# Mutating an antibody Fv against ribosomal protein uL24

The target is large ribosomal subunit protein uL24 from Pseudothermotoga lettingae: MRVKKDDLVEVISGKDKGKRGKVLKVLPRENKVVIQGVNIVKRHQRPIPQLREGGIIEREAPIYASKVMLVCPNCDKPTRVGMRFLDDGAKVRFCKKCGEIVDKA

The starting antibody Fv is: VH: QVQLVQSGAEVKKPGASVKVSCKGSGYNFKSTFMHWVRQAPGQRLEWIGEIVPILRATKYNQKFKGRVTLTVDISASTAYMELSSLRSEDTAVYYCARGILSEEGEELLDIWGQGTLVTVSS VL: DVVMTQSPLSLPVTPGEPASISCRSSQSLLDSDGNSYLNWYLQKPGQSPQLLIYGASNRFSGVPDRFSGSGSGTDFTLKISRVEAEDVGVYYCMQTLQSPYTFGQGTKVEIK

This is the structural model for those sequences.
Amino acid sequence: MRVKKDDLVEVISGKDKGKRGKVLKVLPRENKVVIQGVNIVKRHQRPIPQLREGGIIEREAPIYASKVMLVCPNCDKPTRVGMRFLDDGAKVRFCKKCGEIVDKA
Amino acid sequence: QVQLVQSGAEVKKPGASVKVSCKGSGYNFKSTFMHWVRQAPGQRLEWIGEIVPILRATKYNQKFKGRVTLTVDISASTAYMELSSLRSEDTAVYYCARGILSEEGEELLDIWGQGTLVTVSS
Amino acid sequence: DVVMTQSPLSLPVTPGEPASISCRSSQSLLDSDGNSYLNWYLQKPGQSPQLLIYGASNRFSGVPDRFSGSGSGTDFTLKISRVEAEDVGVYYCMQTLQSPYTFGQGTKVEIK
Repeated sequence: MRVKKDDLVEVISGKDKGKRGKVLKVLPRENKVVIQGVNIVKRHQRPIPQLREGGIIEREAPIYASKVMLVCPNCDKPTRVGMRFLDDGAKVRFCKKCGEIVDKA
Repeated sequence: QVQLVQSGAEVKKPGASVKVSCKGSGYNFKSTFMHWVRQAPGQRLEWIGEIVPILRATKYNQKFKGRVTLTVDISASTAYMELSSLRSEDTAVYYCARGILSEEGEELLDIWGQGTLVTVSS
Repeated sequence: DVVMTQSPLSLPVTPGEPASISCRSSQSLLDSDGNSYLNWYLQKPGQSPQLLIYGASNRFSGVPDRFSGSGSGTDFTLKISRVEAEDVGVYYCMQTLQSPYTFGQGTKVEIK
């Protein structure tokens, strides 16, 4: 999975195409991601102390990682992500469109 | 516009050290590689090493191991190359060059500084 | 170290005619995916080097289409289909597969 939690991504297919959001969670075994403001579904919530009446709430549901691309923080374009290994075995992700590193320190 | 501006020419005596600066502008300095390459008069280009500013990770040509140090000041968008124990053979133009990666991960030196002449003479 | 050998080292040309520069590496420049890690640079008189070709055959952005690269593994060629006056300078091949990265001796192209 080339995308990580907190990456900015853009939806490239489906009903939410063109939307951008932060990755809230990555589900590697399912090849899915949860993205802020994307794939909103309704869920019945039983009453709990924080939500006394219960009711219908909206939450982001997972979508396939193939439906999104990382938005490069350097060139601001949706991009495929490459991997580069450094001498000490550390690895960095890089933008395949502009060739710049997309990881944060 | 993307550019690299290097410090001015230097004259040194054998045994001294030199520190060349390279200031990048017009791009996100920490997100690319910085390479150092030199060219002695009439000679081919010679790769000295690279630094990845965001990680401060370095890779050196072992020919210079123990004599060269690459550093960065990210807040100043400036890379430095220090070469110690200078000899007359170190007389060269020293270039910094920005490295970006191709889709396949190949390093491309796409923007070069103007060069800094370092003369080592007794 | 990977030794890069260019020929010819000096190449006088007539404007409008083709030019061809050879570069040979002492070891294969192929990665596991079959990509050749070979760049070509031009250093015009009094200037810093500029990137022309990467991956043996890919023209860098803004490079005129009269420049082309070919070859794989150990044998590489840079061609200029019609040499122009602005093409004079020293051409270098560079390998970036294996540290230390190394350059060829350079090929000086000049108008005769």

Binder residues carry H: for the heavy chain or L: for the light chain, and target residues have no prefix. Numbering is sequential along each chain, not by an antibody scheme. All structures and binding effects here are a prediction model's plausible guesses, not measurements.

The site combines strand residues, including R84, L86, V92 and F94, with the loops around them. CDR-H1 meets N74, E100, I101 and L86, while CDR-H2 covers L86, D87, V92 and the C-terminal K104 and A105. CDR-H3 reaches R80, R84, F94, K96 and G99, and L:Y101 hydrogen-bonds to R84. Each trial is compared with the baseline, the best design so far.

## Trial 1: G to R at position H:105

Changing G to R at position H:105 greatly reduces predicted binding. In the baseline, this CDR-H3 glycine hydrogen-bonds to R84 through its backbone, but the model cannot place the mutant with confidence. A long, positive side chain may crowd R84 and repel it. The glycine stays.

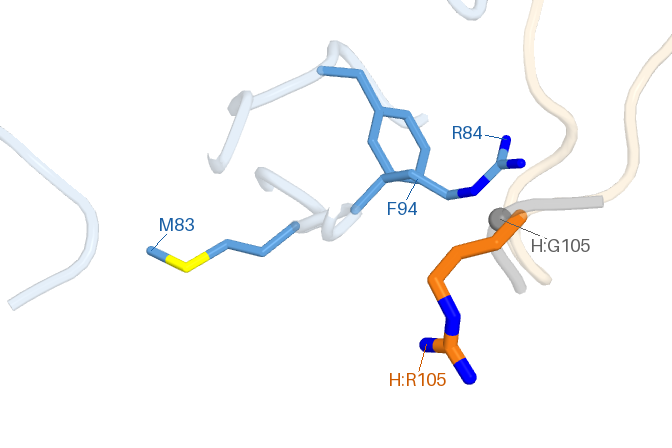
G to R at H:105 is shown with M83, R84 and F94, with the old side chain gray, the new one orange and target residues blue. The close-ups each come from a single predicted structure, whose polar contacts are dashed; the text counts only contacts that most of the models share.

## Trial 2: G to E at position H:105

With G to E at position H:105, the design is far less likely to bind, by the model, and is dropped. No reliable pose emerges, although glutamate could in principle pair with R84. Since both charges fail, the likelier problem is a lack of room, or a backbone shape that only glycine adopts easily.

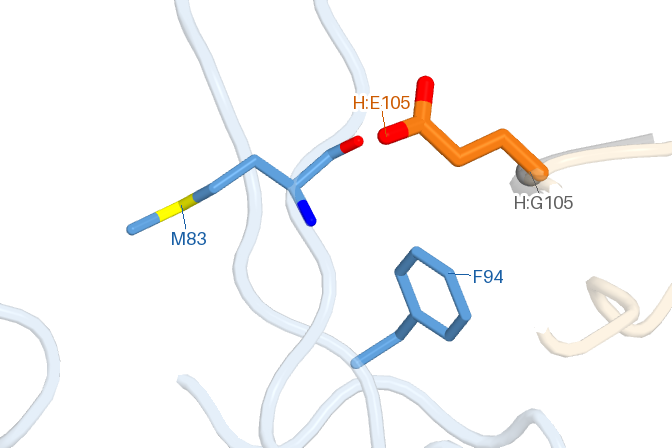
G to E at H:105 is shown with M83 and F94.

## Trial 3: S to Y at position H:31 and E to W at position H:103

Together, S to Y at position H:31 and E to W at position H:103 are predicted to be very harmful. H:S31 hydrogen-bonds to N74 and the backbone of I101, while H:E103 forms a salt bridge with R80 and rests against K96. The mutant's placement is uncertain. Bulky aromatics may suit neither polar spot, but their effects cannot be separated, and neither is kept.

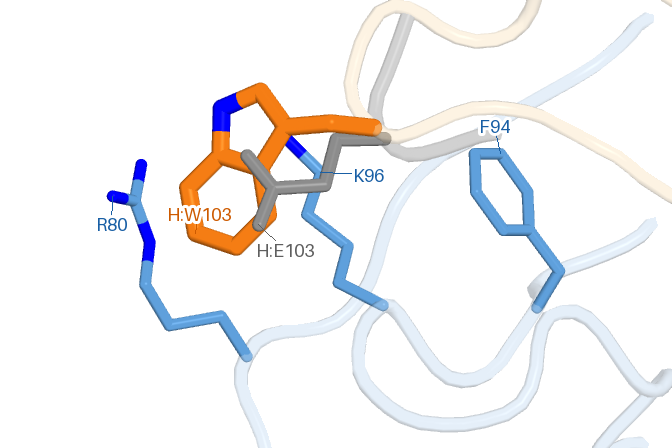
E to W at H:103 is shown with R80, F94 and K96.

## Trial 4: K to E at position H:59 and S to G at position H:102

Combining K to E at position H:59 with S to G at position H:102 gives a much poorer predicted binder, so the baseline holds. H:K59 lies near the like-charged R84 but forms a salt bridge with D87, and H:S102 only grazes F94. The variant has no dependable pose. Glutamate might repel D87, or the extra glycine might loosen CDR-H3.

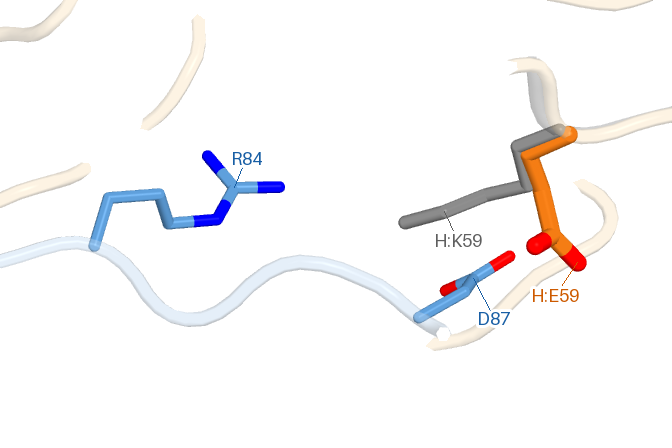
K to E at H:59 is shown with R84 and D87, with the variant laid onto the baseline's pose.

## Trial 5: S to N at position H:31 and I to L at position H:100

After S to N at position H:31 and I to L at position H:100, predicted binding is essentially unchanged. H:N31 preserves serine's hydrogen bonds and also leans on I101, whereas H:L100 only brushes G99, where isoleucine sits snugly. Elsewhere, R84 gains contact with H:F33 and a salt bridge with H:E50. Gains and losses may cancel, and the pair is not adopted.

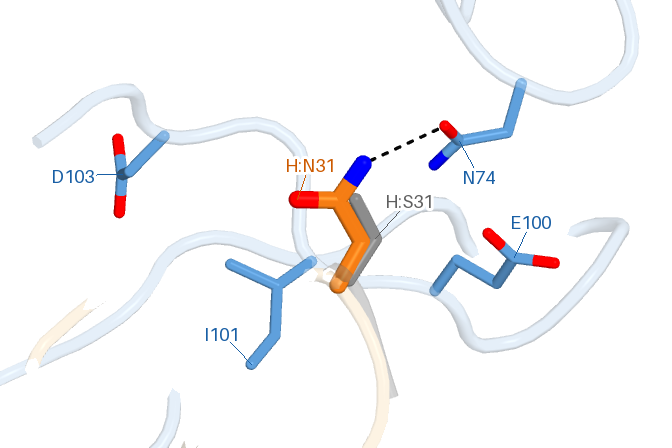
S to N at H:31 is shown with N74, E100, I101 and D103.

## Trial 6: T to R at position H:32 and F to H at position H:33

The design with T to R at position H:32 and F to H at position H:33 is expected to be a far weaker binder and is discarded. In the baseline, H:T32 touches E100, and H:F33 lies against L86 and I101. The model settles on no trustworthy complex for the variant. Histidine may be too polar for that hydrophobic patch, or arginine too large despite the nearby E100.

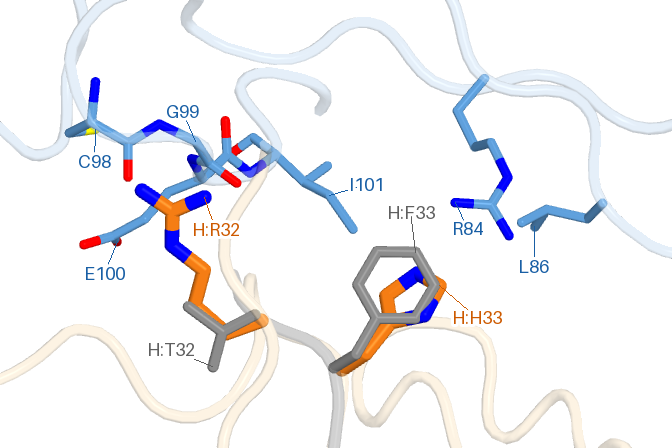
T to R at H:32 and F to H at H:33 are laid onto the baseline's pose near R84, L86, E100 and I101.

## Trial 7: L to W at position H:55 and T to K at position H:58

The pairing of L to W at position H:55 and T to K at position H:58 is predicted to be harmless, without clear benefit. Tryptophan keeps leucine's contacts with L86 and V92 and adds A90, D103, K104 and A105, while H:58 still just skims D87. H:A57 gains contact with L86 and D88, but H:I54 loses K104 and L:Y101 loses its hydrogen bond to R84. Those losses may offset the wider coverage, and the baseline stays.

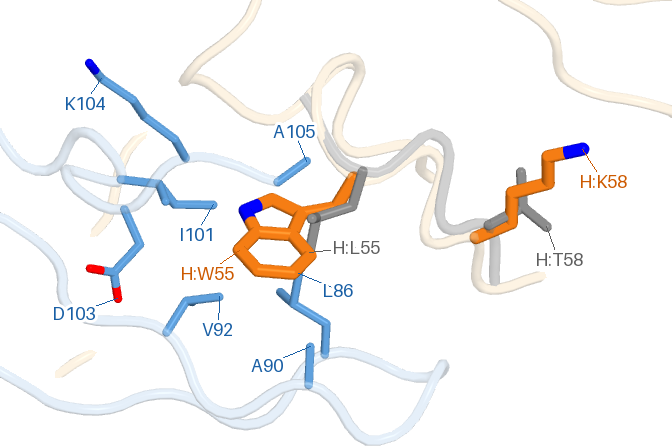
L to W at H:55 and T to K at H:58 are shown with L86, A90, V92 and D103 through A105.

## Trial 8: S to L at position H:31

On its own, S to L at position H:31 sharply reduces predicted binding and is not kept. Serine bonds to N74 and the I101 backbone, whereas the mutant cannot be placed reliably. Given that asparagine is tolerated in trial 5, this spot seems to prefer a compact polar side chain.

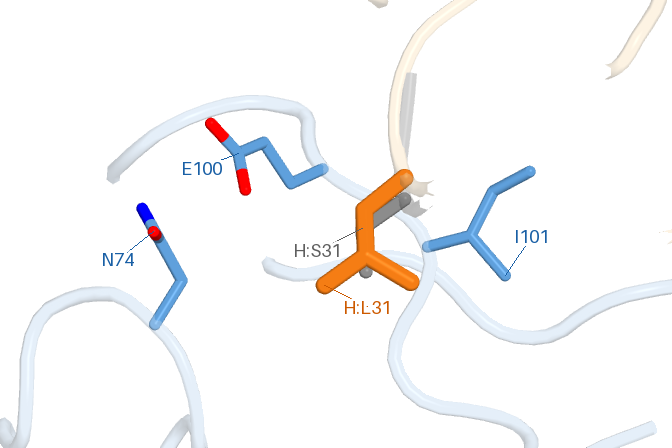
S to L at H:31 is shown with N74, E100 and I101.

## Trial 9: N to W at position H:28 and G to L at position H:105

Mutating N to W at position H:28 and G to L at position H:105 makes binding much less likely, by the model. The original residues hydrogen-bond to N74 and R84, respectively, and the new pose is unresolved. Losing H:G105 could account for the drop, as in trials 1 and 2, so little is learned about H:28. Both mutations are dropped.

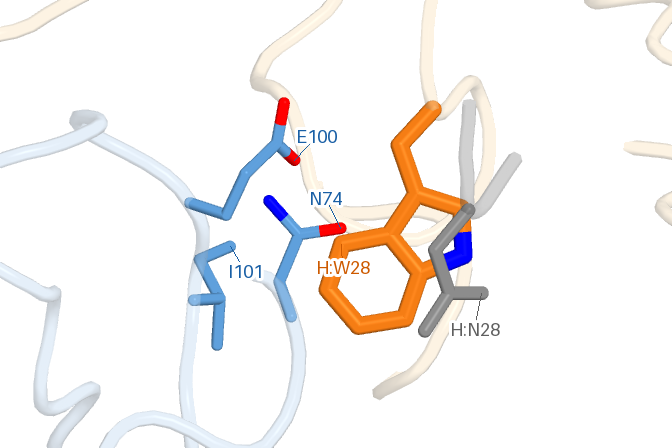
N to W at H:28 is shown with N74, E100 and I101.

## Trial 10: I to L at position H:54

Changing I to L at position H:54 improves predicted binding. Isoleucine sits against K104 and A105, and leucine keeps both while also reaching D103. The side chains are equal in size, but leucine branches farther from the backbone, which probably fits the target's C-terminal stretch better. H:L54 enters the baseline.

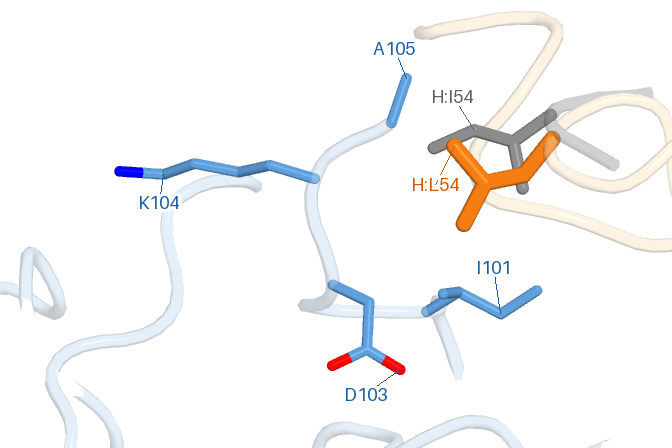
I to L at H:54 is shown with I101, D103, K104 and A105.

## Trial 11: S to D at position H:31 and I to P at position H:100

With S to D at position H:31 and I to P at position H:100, the Fv is a far poorer predicted binder and is set aside. In the current baseline, H:S31 bonds backbone to backbone with I101, and H:I100 rests on G99. The variant's pose is uncertain. Aspartate may be repelled by E100 and D103, or proline may distort CDR-H3 beside the backbone bond from H:L101 to G99.

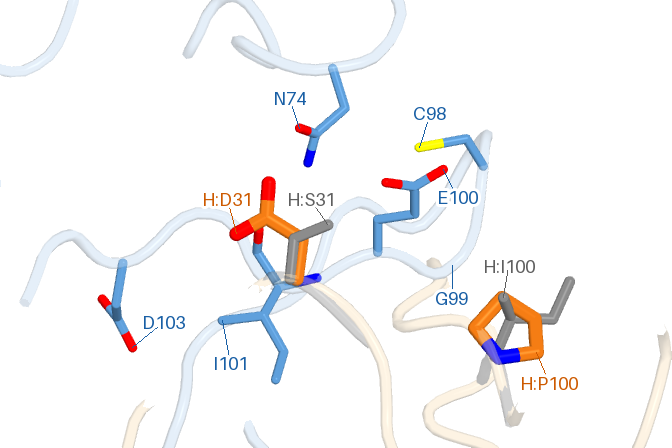
S to D at H:31 and I to P at H:100 are laid onto the baseline's pose near N74, G99, E100, I101 and D103.

## Trial 12: T to Y at position H:58

The mutation T to Y at position H:58 is predicted to be harmful, so threonine remains. Neither residue contacts the target steadily, and direct contacts do not explain the result. H:V52 does lose its hold on L86, which suggests an indirect shift in CDR-H2.

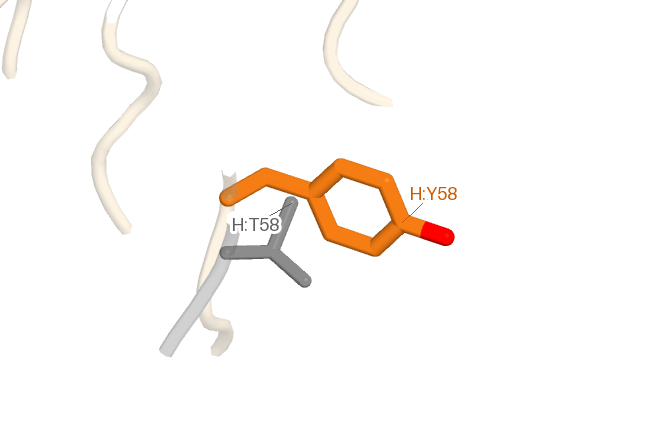
T to Y at H:58 is shown, with no target residue close enough to draw.

## Trial 13: L to K at position H:54 and E to D at position H:103

A much weaker binder is expected from L to K at position H:54 with E to D at position H:103. The model offers no firm placement. Lysine brings a positive charge near K104, where leucine fits closely, and the shorter aspartate may fall short of glutamate's salt bridge with R80. Either could be responsible, and neither is retained.

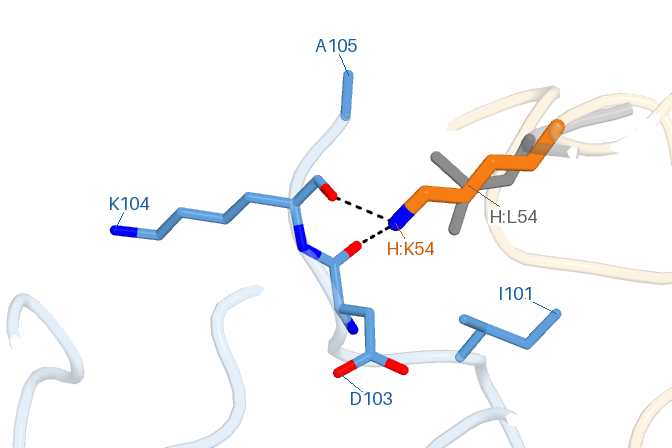
L to K at H:54 is shown with I101, D103, K104 and A105.

## Trial 14: A to T at position H:57 and E to M at position H:107

Together, A to T at position H:57 and E to M at position H:107 are predicted to be very helpful. Alanine hardly reaches L86, while threonine nestles against L86 and D88 and hydrogen-bonds to D88. Its methyl and hydroxyl groups plausibly suit this mixed surface. H:M107 gives up glutamate's salt bridge and close contact with R84, so that bridge appears dispensable here. Neither mutation is tested alone, so the credit cannot be divided, and both join the baseline.

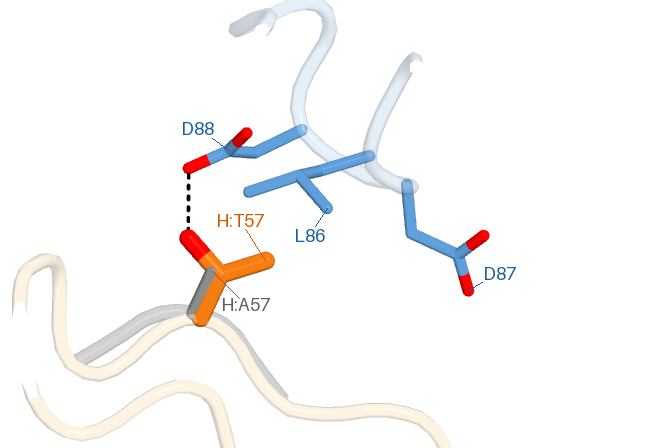
A to T at H:57 is shown with L86, D87 and D88.

## Trial 15: T to V at position L:96

Changing T to V at position L:96 leaves predicted binding about the same. This CDR-L3 position has no lasting target contact with either residue, which probably explains why a swap of similar shape matters little. The baseline keeps threonine.

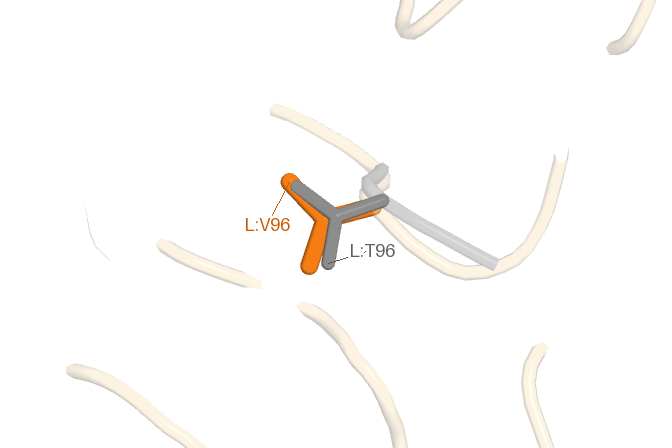
T to V at L:96 is shown, with no target residue near enough to draw.

## Trial 16: F to Y at position H:33 and T to P at position H:58

After F to Y at position H:33 and T to P at position H:58, predicted binding is greatly reduced. H:Y33 keeps I101 but trades L86 for contact and a hydrogen bond with R84, while H:58 still only grazes D87. H:E50 gains a salt bridge with R84 and H:L55 gains L86, yet H:V52 and H:T57 lose L86, and H:L54 loses D103. The new polar bonds apparently do not repay the disturbed packing, whichever mutation causes it. Both are discarded.

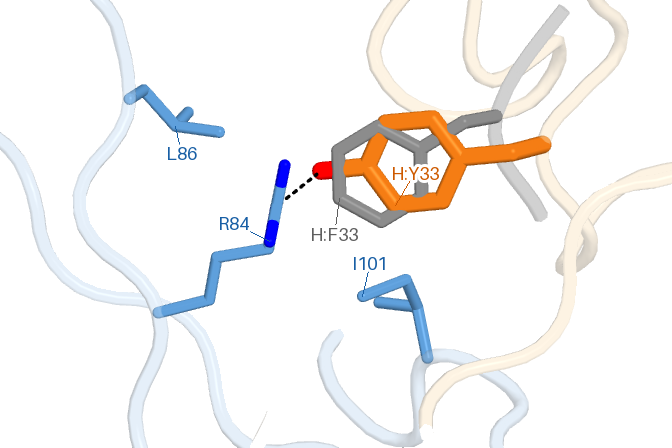
F to Y at H:33 is shown with R84, L86 and I101.

## Trial 17: L to V at position H:54 and L to I at position H:109

Combining L to V at position H:54 with L to I at position H:109 yields a much poorer predicted binder, and the baseline stands. Valine only skims the C-terminal stretch that leucine covers, and H:109 has no steady target contact either way. H:F33 and H:V52 also lose L86, and H:T57 loses its bond to D88. Valine is probably too short, although an indirect effect of H:I109 remains possible.

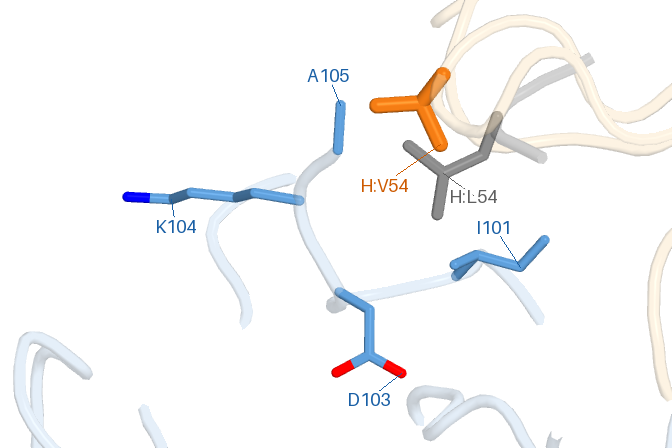
L to V at H:54 is shown with I101, D103, K104 and A105.

## The final design and what the target wants

The best design comes from trial 14 and is a far better predicted binder than the start, with a confidently modelled interface. It carries I to L at position H:54, A to T at position H:57 and E to M at position H:107.

Its sequence is: VH: QVQLVQSGAEVKKPGASVKVSCKGSGYNFKSTFMHWVRQAPGQRLEWIGEIVPLLRTTKYNQKFKGRVTLTVDISASTAYMELSSLRSEDTAVYYCARGILSEEGEMLLDIWGQGTLVTVSS VL: DVVMTQSPLSLPVTPGEPASISCRSSQSLLDSDGNSYLNWYLQKPGQSPQLLIYGASNRFSGVPDRFSGSGSGTDFTLKISRVEAEDVGVYYCMQTLQSPYTFGQGTKVEIK

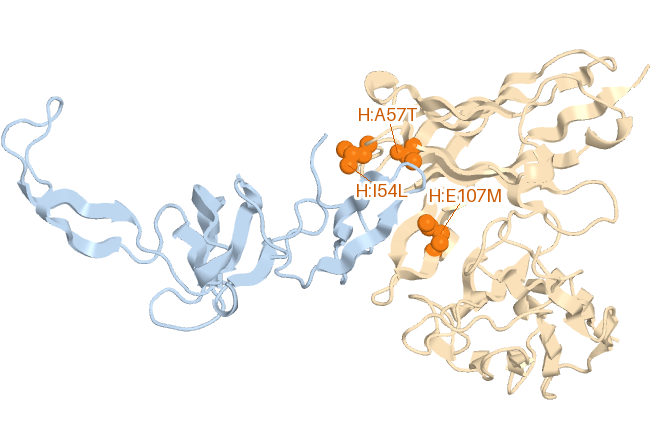
The final complex shows the target in pale blue and the binder in pale orange, with side chains that differ from the start as orange spheres.

The predictions favor hydrophobic cover of L86 and I101 by H:F33, supported at L86 by H:V52. They favor leucine at H:54 against D103 through A105, and a small hydrogen-bonding threonine at H:57 beside L86 and D88, tested only together with H:M107.

Around this core, they favor glycine at H:105 for its backbone bond to R84 and a compact, neutral polar residue at H:31 beside I101. The best design also retains H:N28 at N74, H:E103 at R80, H:K59 at D87, L:Y101 at R84, and H:I100 and H:L101 along G99, though no trial isolates these.

The predictions argue against any of the side chains tried at H:105, a bulky hydrophobic residue at H:31 and tyrosine at H:58. More tentatively, because the evidence comes from paired mutations, they disfavor short or charged residues at H:54, replacements for H:F33 or H:E103, and proline at H:58 or H:100. Added contacts alone do not ensure better predicted binding, especially when the existing fit around L86 is disturbed.